# Nanobody design against a DUF1905 domain-containing protein

The target was a DUF1905 domain-containing protein from Micrococcales. Its binding site was an aromatic-rich surface formed mainly by strands and their neighbouring loops.

Target sequence: MDLEVTGDIWYWRGPSPFHFVTVDDEGAEFLREIMREVTYGWGMIPVQARIGDTPYTTSLFPKNGGYIVPIKDAVRRAEELEDGDVVTISMTVTSSRWR

Starting nanobody (VHH): QVQLQESGGGLVQPGGSLRLSCAASGDTSEVFILGWYRQSPGKQRELVATINLFGNTKHVYSVKGRFTISRENAKNAWYLQMNSLKPEDTGVYYCHAVGADAAESWGQGTQVTVSS

Modelled complex:
């Protein structure tokens, strides 16, 4: 189960600050359809992600009826990305149940 | 890696209150889900309450209205306020954290005993 997201990086100040990219409506609909099969809680969906040359593990969050993709600080720095930059994130959905 | 330490457990009378605290250390920047679980003698560990990084909370039905989870990000800590305690609440309470990669971390547990 693969997904590619392109969008602007935005910063969320709290209560736990993080950088995100918002999944478009079509991608969000796909994620909602599979969420119950792969979520480990709160509707969160575990993924193996890649930005440019940098792979990383994260989870997609449901928010405002859609989904958002976290970007780890180490990955953002490795790819020299800042708030407002457009980024493409490729992802493969993983399942905590398949451990 | 996140390390968790509970405090605040003890012996209390039915109807009493306790506040459990969990202190997190290590790399806390990627902790997405925080929670409290408990294990009663002869039973499996069960969820009590959970809070996500946006501040949304959930409580299991048996504690709803009596227990409240909260977090204090400035101190890398979260709490379980337990009111109107019942003997059925007796058990070892564990704090729990789930990181961005779905990796789980557990505390060592703190005993709560509710006894008349």
């Amino acid at each position: 189960m693969d997904l590619e997201v392109t969008g602007d990086i935005w910063y969320w100040r709290g209560p736990s600050p993080f950088h995100f990219v918002t999944v478009d409506d079509e991608g969000a609909e796909f994620l909602r359809e599979i969420m119950r099969e792969v979520t480990y809680g709160w509707g969160m969906i575990p993924v193996q992600a890649r930005i440019g040359d940098t792979p990383y593990t994260t989870s997609l969050f449901p928010k405002n009826g859609g989904y958002i993709v976290p970007i780890k600080d180490a990955v953002r720095r490795a790819e020299e990305l800042e708030d407002g930059d457009v980024v493409t994130i490729s992802m493969t959905v993983t399942s905590s149940r398949w451990r | 890696q996140v390390q968790l330490q509970e405090s605040g457990g003890g012996l209390v009378q039915p109807g009493g209150s306790l506040r459990l605290s969990c202190a997190a250390s290590g790399d806390t920047s990627e902790v997405f889900i925080l929670g409290w679980y408990r294990q009663s003698p002869g039973k499996q560990r069960e969820l009590v309450a959970t809070i996500n990084l946006f501040g949304n909370t959930k409580h299991v039905y048996s504690v709803k209205g009596r227990f409240t989870i909260s977090r204090e990000n400035a101190k890398n800590a979260w709490y379980l306020q337990m009111n109107s305690l019942k003997p059925e609440d007796t058990g070892v309470y564990y704090c729990h954290a789930v990181g961005a990669d779905a990796a789980e971390s557990w505390g060592q547990g703190t005993q709560v005993t509710v006894s008349s």

All structures and binding effects described here were computed, and none were measured. Residues are numbered sequentially along each chain, not by an antibody scheme. Each step mutated the current lead, the best design up to that point, beginning with the starting nanobody.

## 1. L53F and F54N

Relative to the current lead, L53F with F54N was predicted to disfavor complex formation. In CDR2, L53 had rested against target W12, S16 and F61, and its neighbour F54 against target W12, F61 and K63. The mutant could not be placed reliably. Losing the ring at 54 or crowding position 53 could each have been responsible, and neither mutation was kept.

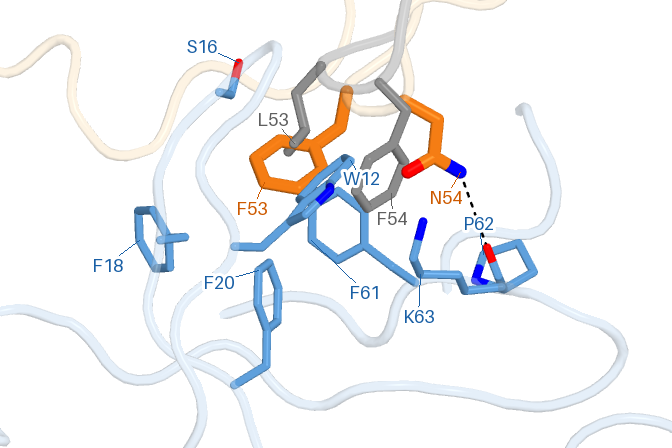
L53F and F54N, with old side chains in gray, new ones in orange, and target residues including W12, F61 and K63 in blue. The close-ups each come from a single predicted structure, whose polar contacts are dashed; only those that persist from model to model count as bonds in the text.

## 2. S29M and A100N

S29M with A100N produced predicted binding about equivalent to the lead's. In CDR1, S29 had only grazed target F18, and methionine found no stable partner. In CDR3, N100 kept the backbone-to-backbone hydrogen bond with target S59 but lost alanine's other backbone bond to that residue. The lead was unchanged.

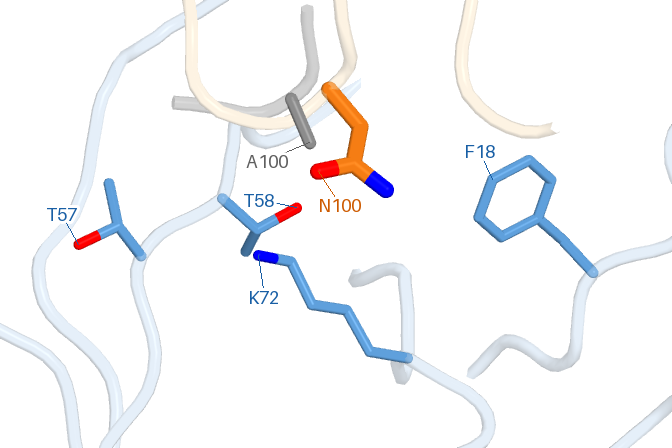
A100N near target F18, T57, T58 and K72.

## 3. I33N and F54Y

The CDR1 and CDR2 mutations I33N and F54Y greatly weakened predicted binding and were dropped. No dependable complex emerged. I33 had lain against target Y40, W42 and M44, greasy neighbours probably ill suited to an amide, while tyrosine added a hydroxyl to the ring beside target W12 and F61. Their effects could not be separated.

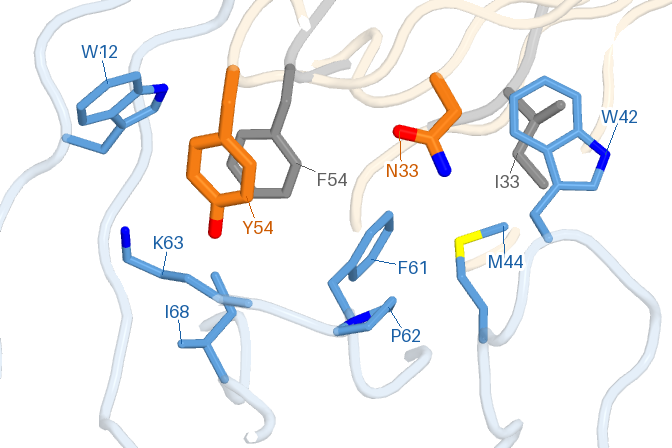
I33N and F54Y with target W12, W42, M44, F61 and K63.

## 4. F32W and D101A

The takeaway for F32W with D101A was that predicted binding held steady, so the lead stood. In CDR1, tryptophan preserved phenylalanine's contacts with target F18, M44, F61 and P70, though not S59, suggesting that this hydrophobic patch could accept a larger ring. In CDR3, D101 had leaned on target T57, whereas alanine only skimmed that area.

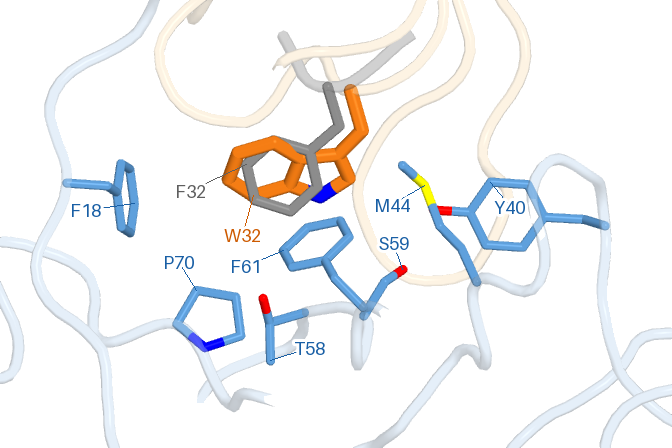
F32W among target F18, M44, F61 and P70.

## 5. S29P and F32Y

Against the lead, S29P with F32Y seemed to leave modelled complex formation unaffected, and the pair was not adopted. P29 made no lasting contact. Y32 stayed against target F18, F61 and P70, gave up M44 and S59, and hydrogen-bonded to target T58. The new bond may have offset the lost packing.

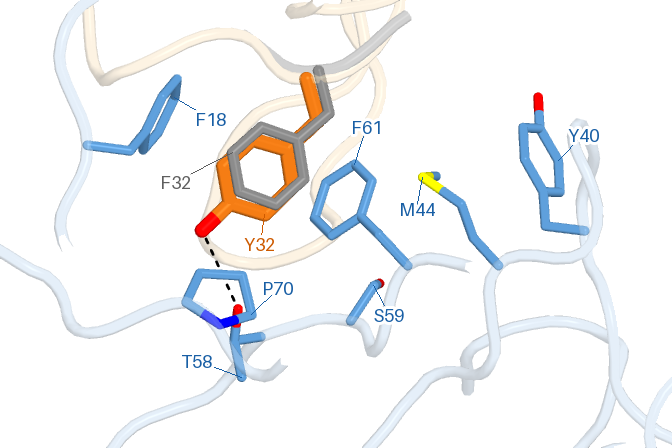
F32Y with target F18, T58, F61 and P70.

## 6. S29A

S29A gave much the same computed binding as the lead and was not retained. Alanine, like serine, merely brushed target F18. Together with the methionine and proline variants, this suggested that binder position 29 contributed little to the interface.

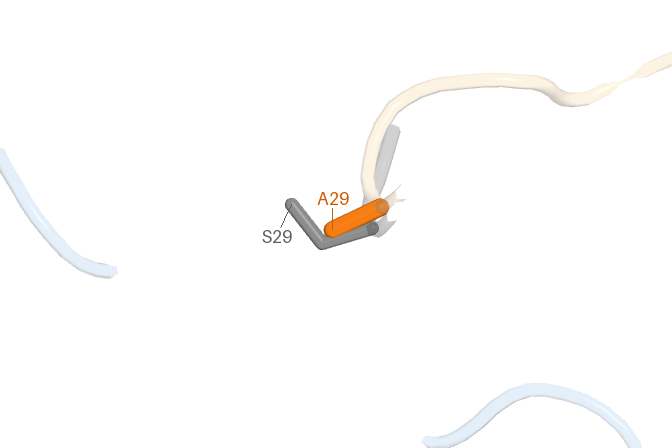
S29A, with no target residue close enough to be drawn.

## 7. D101S

The CDR3 mutation D101S left predicted binding essentially as it was, and the lead remained. Serine had only a faint contact with target T57, where aspartate had rested. Small shifts elsewhere brought binder A100 against target T58 and took binder N73 off target P15. The charge at 101 appeared dispensable in this background.

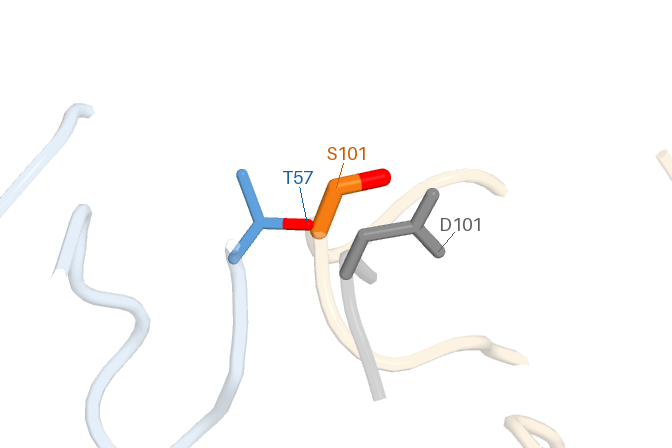
D101S beside target T57.

## 8. N52D

For N52D, the result was that predicted binding improved, and the mutant became the current lead. In CDR2, asparagine had sat against target W42, whereas aspartate sat against target F61. Binder L53 gained a backbone hydrogen bond to target W12 and contact with F20. Binder I33 exchanged target Y40 for F61, and binder T50 lost its hold on target W42.

A carboxylate is not a natural partner for a phenyl ring, so the benefit probably came from resettling of the surrounding loop.

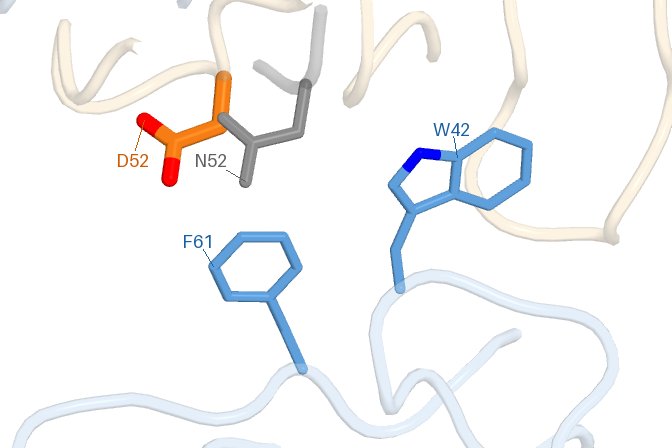
N52D with target W42 and F61.

## 9. F32Y and G99N

Relative to the new lead, F32Y with G99N was expected to disfavor complex formation, and both were discarded. Y32 lost target F61 and picked up S59, while binder L53 also lost target F61. In CDR3, G99 had grazed target Y40 and M44, and asparagine grazed only Y40. Poorer coverage of target F61 was a possible cause, though neither mutation was isolated here.

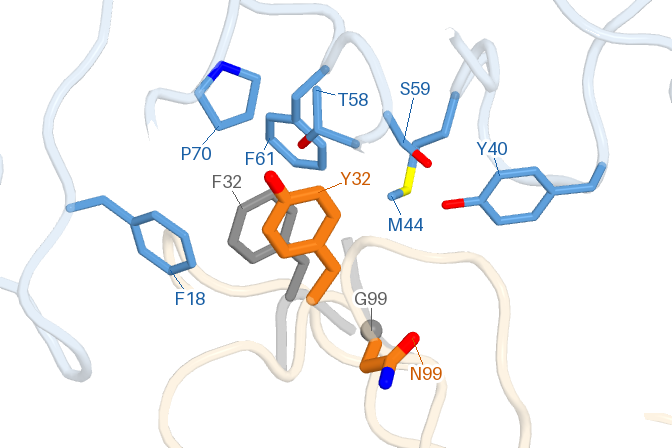
F32Y and G99N with target F18, Y40, M44, F61 and P70.

## 10. L53T

Compared with the lead, L53T produced looser predicted binding, so leucine stayed. Threonine retained the backbone hydrogen bond to target W12 but lost leucine's contacts with target F20 and F61. A shorter, more polar side chain was probably a poorer match for these aromatic surroundings.

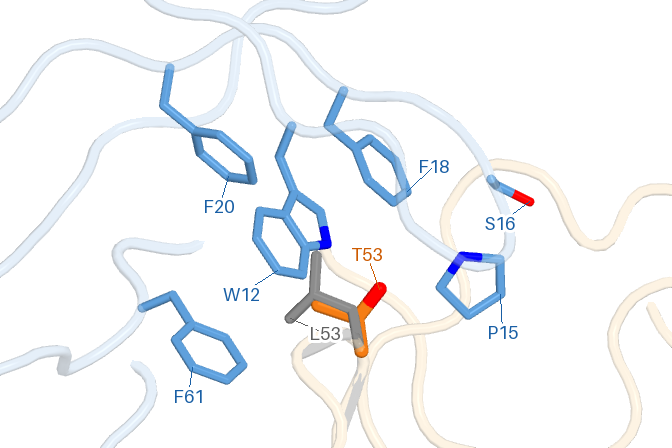
L53T near target W12, F20 and F61.

## 11. F32Y

The single CDR1 mutation F32Y sharply weakened modelled binding and was rejected. Tyrosine held on to target M44 and P70 but lost F18 and F61. The nanobody shifted, separating binder E30 from target F18 and breaking the hydrogen bond from binder R71 to target S16.

The hydroxyl was presumably hard to accommodate in this hydrophobic patch. It had been tolerated in step 5, alongside S29P and before N52D, so its cost seemed to depend on the surrounding sequence.

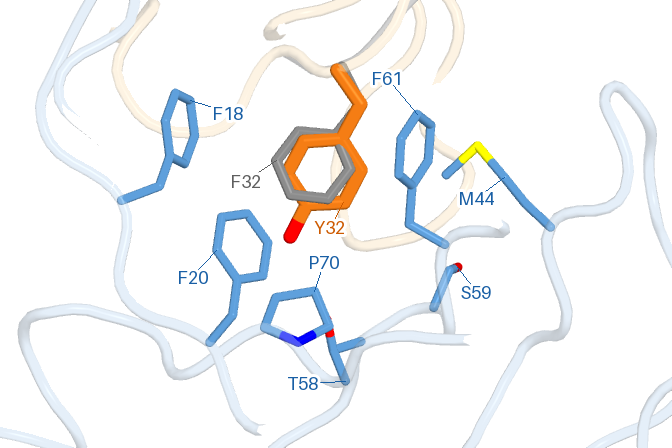
F32Y among target F18, F20, M44, F61 and P70.

## 12. L53I and A100V

The upshot of L53I with A100V was improved predicted binding, and both entered the lead. V100 kept the backbone hydrogen bonds with target S59 and reached target P70, which alanine had not. I53 kept the backbone bond to target W12 but lay against S16 in place of F20 and F61. The added nonpolar contact at 100 was a plausible source of the gain, although the mutations came together.

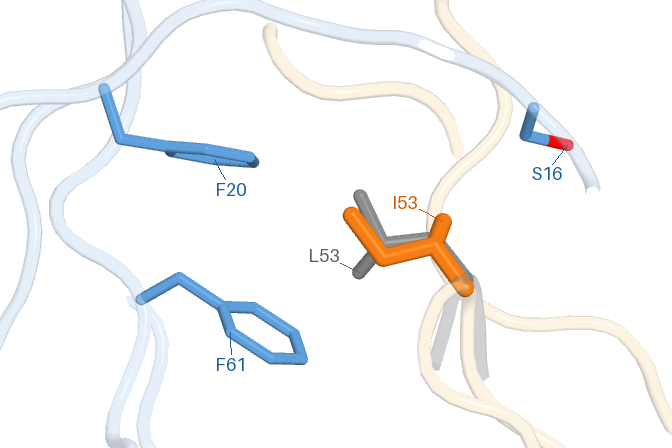
L53I with target S16, F20 and F61.

## 13. V100I and A102P

Relative to that lead, V100I with A102P was predicted to favor complex formation, and both were carried forward. I100 added contacts with target F18, M44 and S59 while preserving the P70 contact and backbone bonds. A102 had met only target Y40, whereas proline also reached P46 and W98. Nearby, the backbone of binder G99 gained a hydrogen bond to target Y40.

Both mutations extended the hydrophobic surface covered by CDR3, and proline may also have stiffened the loop. Their individual shares were unknown.

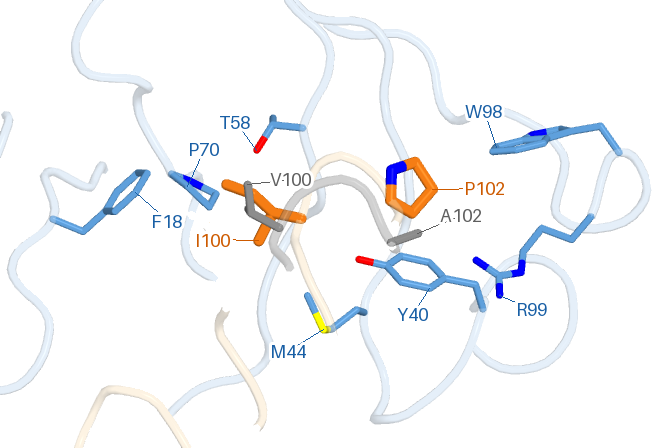
V100I and A102P with target F18, Y40, M44, P70 and W98.

## 14. T50I and F54I

T50I with F54I produced far looser computed binding than the lead and was set aside. In the lead's CDR2, F54 nestled among target W10, W12, F20, F61, K63 and I68, and binder T50 again touched target W42. The mutant had no trustworthy placement. Isoleucine probably could not replace a flat ring in that cluster, but T50I may also have contributed.

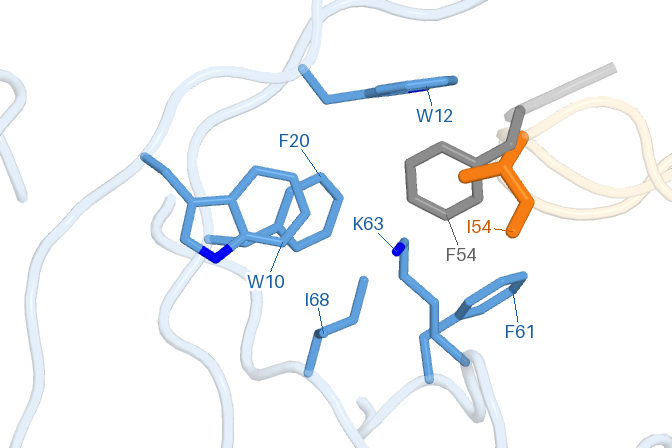
F54I among target W10, W12, F20, F61, K63 and I68.

## 15. F32V and V98W

The CDR1 and CDR3 mutations F32V and V98W severely weakened predicted binding and were not kept. V32 retained target F18 and F61 and gained M44, but lost F20 and P70. W98 added target M44 to valine's contacts with Y40 and W42. Binder E30 came away from target F18 and K72. Valine may have underfilled the space at 32, and strain from the bulky tryptophan could not be excluded.

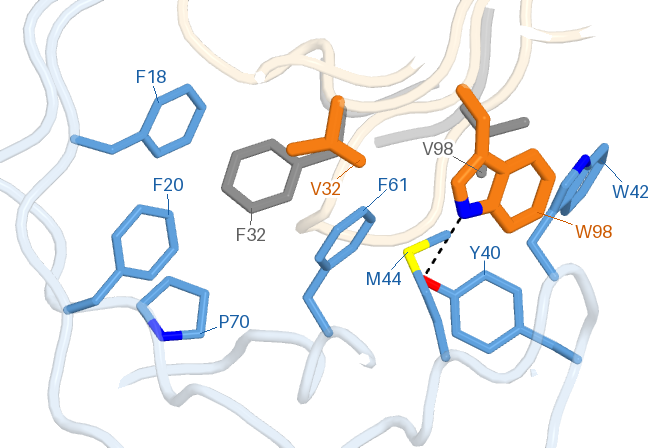
F32V and V98W with target F18, F20, Y40, W42 and P70.

## 16. F32A and F54W

The takeaway for F32A with F54W was that expected binding deteriorated greatly, leaving the lead in place. A32 reached only target F61. W54 kept target W12, K63 and I68 but, despite its size, lost W10, F20 and F61. Binder I53 and I100 gained contact with target F61, apparently without compensating for the thinner packing at both mutated positions.

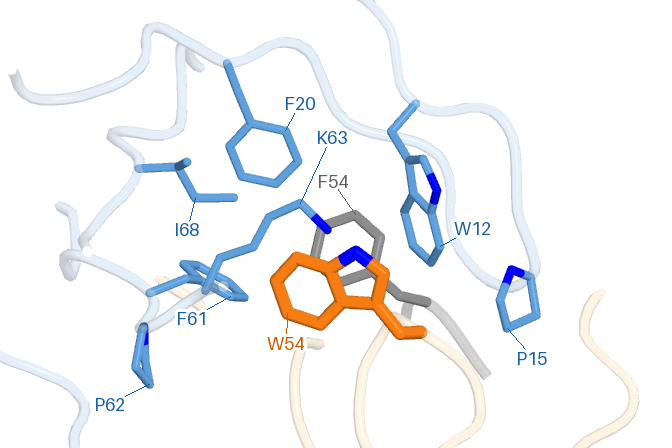
F54W near target W12, F20, F61, K63 and I68.

## 17. F32V and T50R

Against the lead, F32V with T50R was predicted to strongly disfavor complex formation, and the pair was dropped. Arginine touched target W42, as threonine had. V32 again lost target F20 and P70, and binder E30 again lost target F18 and K72. The resemblance to step 15 pointed toward the missing ring, although F32V was never tried alone.

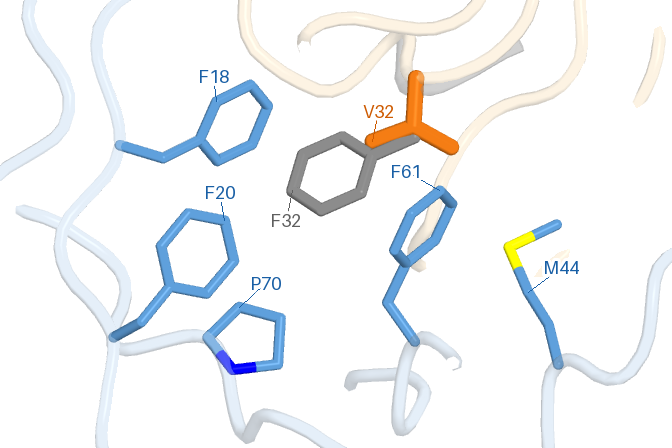
F32V with target F18, F20, M44, F61 and P70.

## 18. I53L

I53L produced predicted binding on a par with the lead, so isoleucine stayed. Leucine kept the backbone bond to target W12 and the F20 contact that isoleucine had by then acquired, while exchanging target S16 for F61. The isomers seemed interchangeable here, which indirectly supported A100V as the useful mutation in step 12.

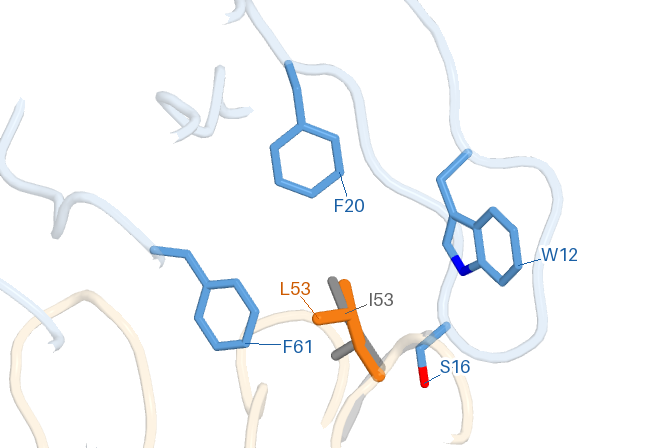
I53L with target W12, S16, F20 and F61.

## 19. G99F

The CDR3 mutation G99F weakened modelled binding and was not adopted. The backbone hydrogen bond to target Y40 survived, and the new ring found no target partner. Binder F32 and D101 even gained contacts, with target M44 and T57 respectively, so the contacts did not explain the decline. Glycine may have allowed a loop shape that larger residues resisted.

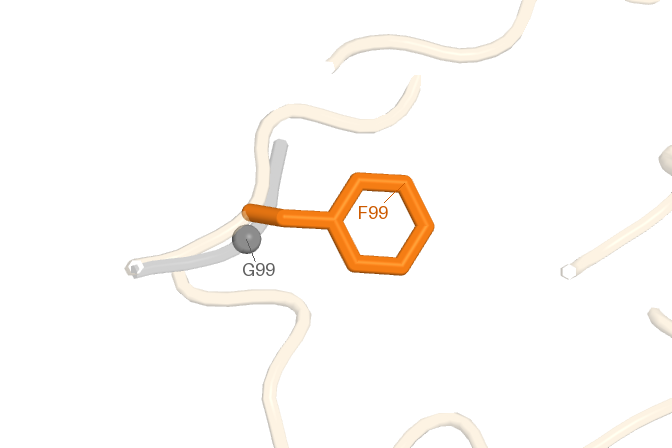
G99F, with no target residue near enough to be shown.

## The final design

The best design was the lead from step 13, carrying N52D, L53I, A100I and A102P. It was predicted to bind far better than the starting nanobody, and its interface was modelled with confidence.

Final sequence: QVQLQESGGGLVQPGGSLRLSCAASGDTSEVFILGWYRQSPGKQRELVATIDIFGNTKHVYSVKGRFTISRENAKNAWYLQMNSLKPEDTGVYYCHAVGIDPAESWGQGTQVTVSS

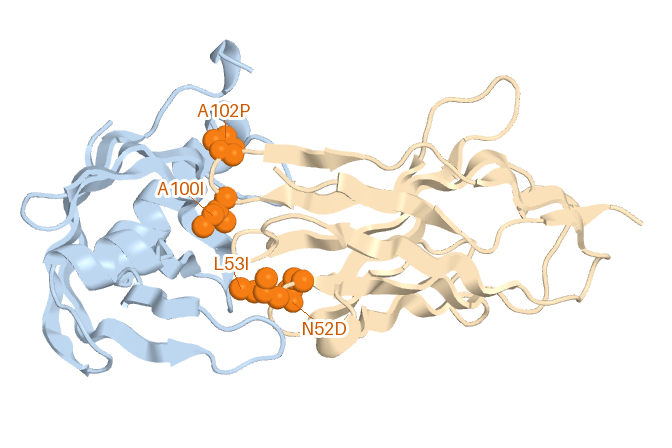
The whole final complex, with the target in pale blue, the binder in pale orange and the side chains that differ from the start as orange spheres.

## What this target wants from a binder

The predictions favored phenylalanine at binder positions 32 and 54, the former against target F18, F20, F61 and P70, the latter among target W10, W12, F20, F61, K63 and I68. In CDR2 they also favored aspartate over asparagine at 52, and leucine or isoleucine at 53, whose backbone bonded to target W12. Binder I33, L47, T50 and V98 covered target W42, though none was varied alone.

In CDR3, the favored combination was isoleucine at 100, with its backbone bonded to target S59, proline at 102 against target Y40, P46 and W98, and glycine at 99. Binder E30 and D101 formed salt bridges with target K72 in the final model, but 101, like the peripheral position 29, had tolerated substitution in the starting design.

The predictions argued against small residues at 32, tyrosine there once D52 was present, threonine at 53 and bulk at 99. Every replacement of binder F54 also fared worse, although always alongside another mutation. Overall, they favored keeping the phenylalanine anchors and backbone hydrogen bonds while extending nonpolar contact from CDR3 with moderately sized side chains.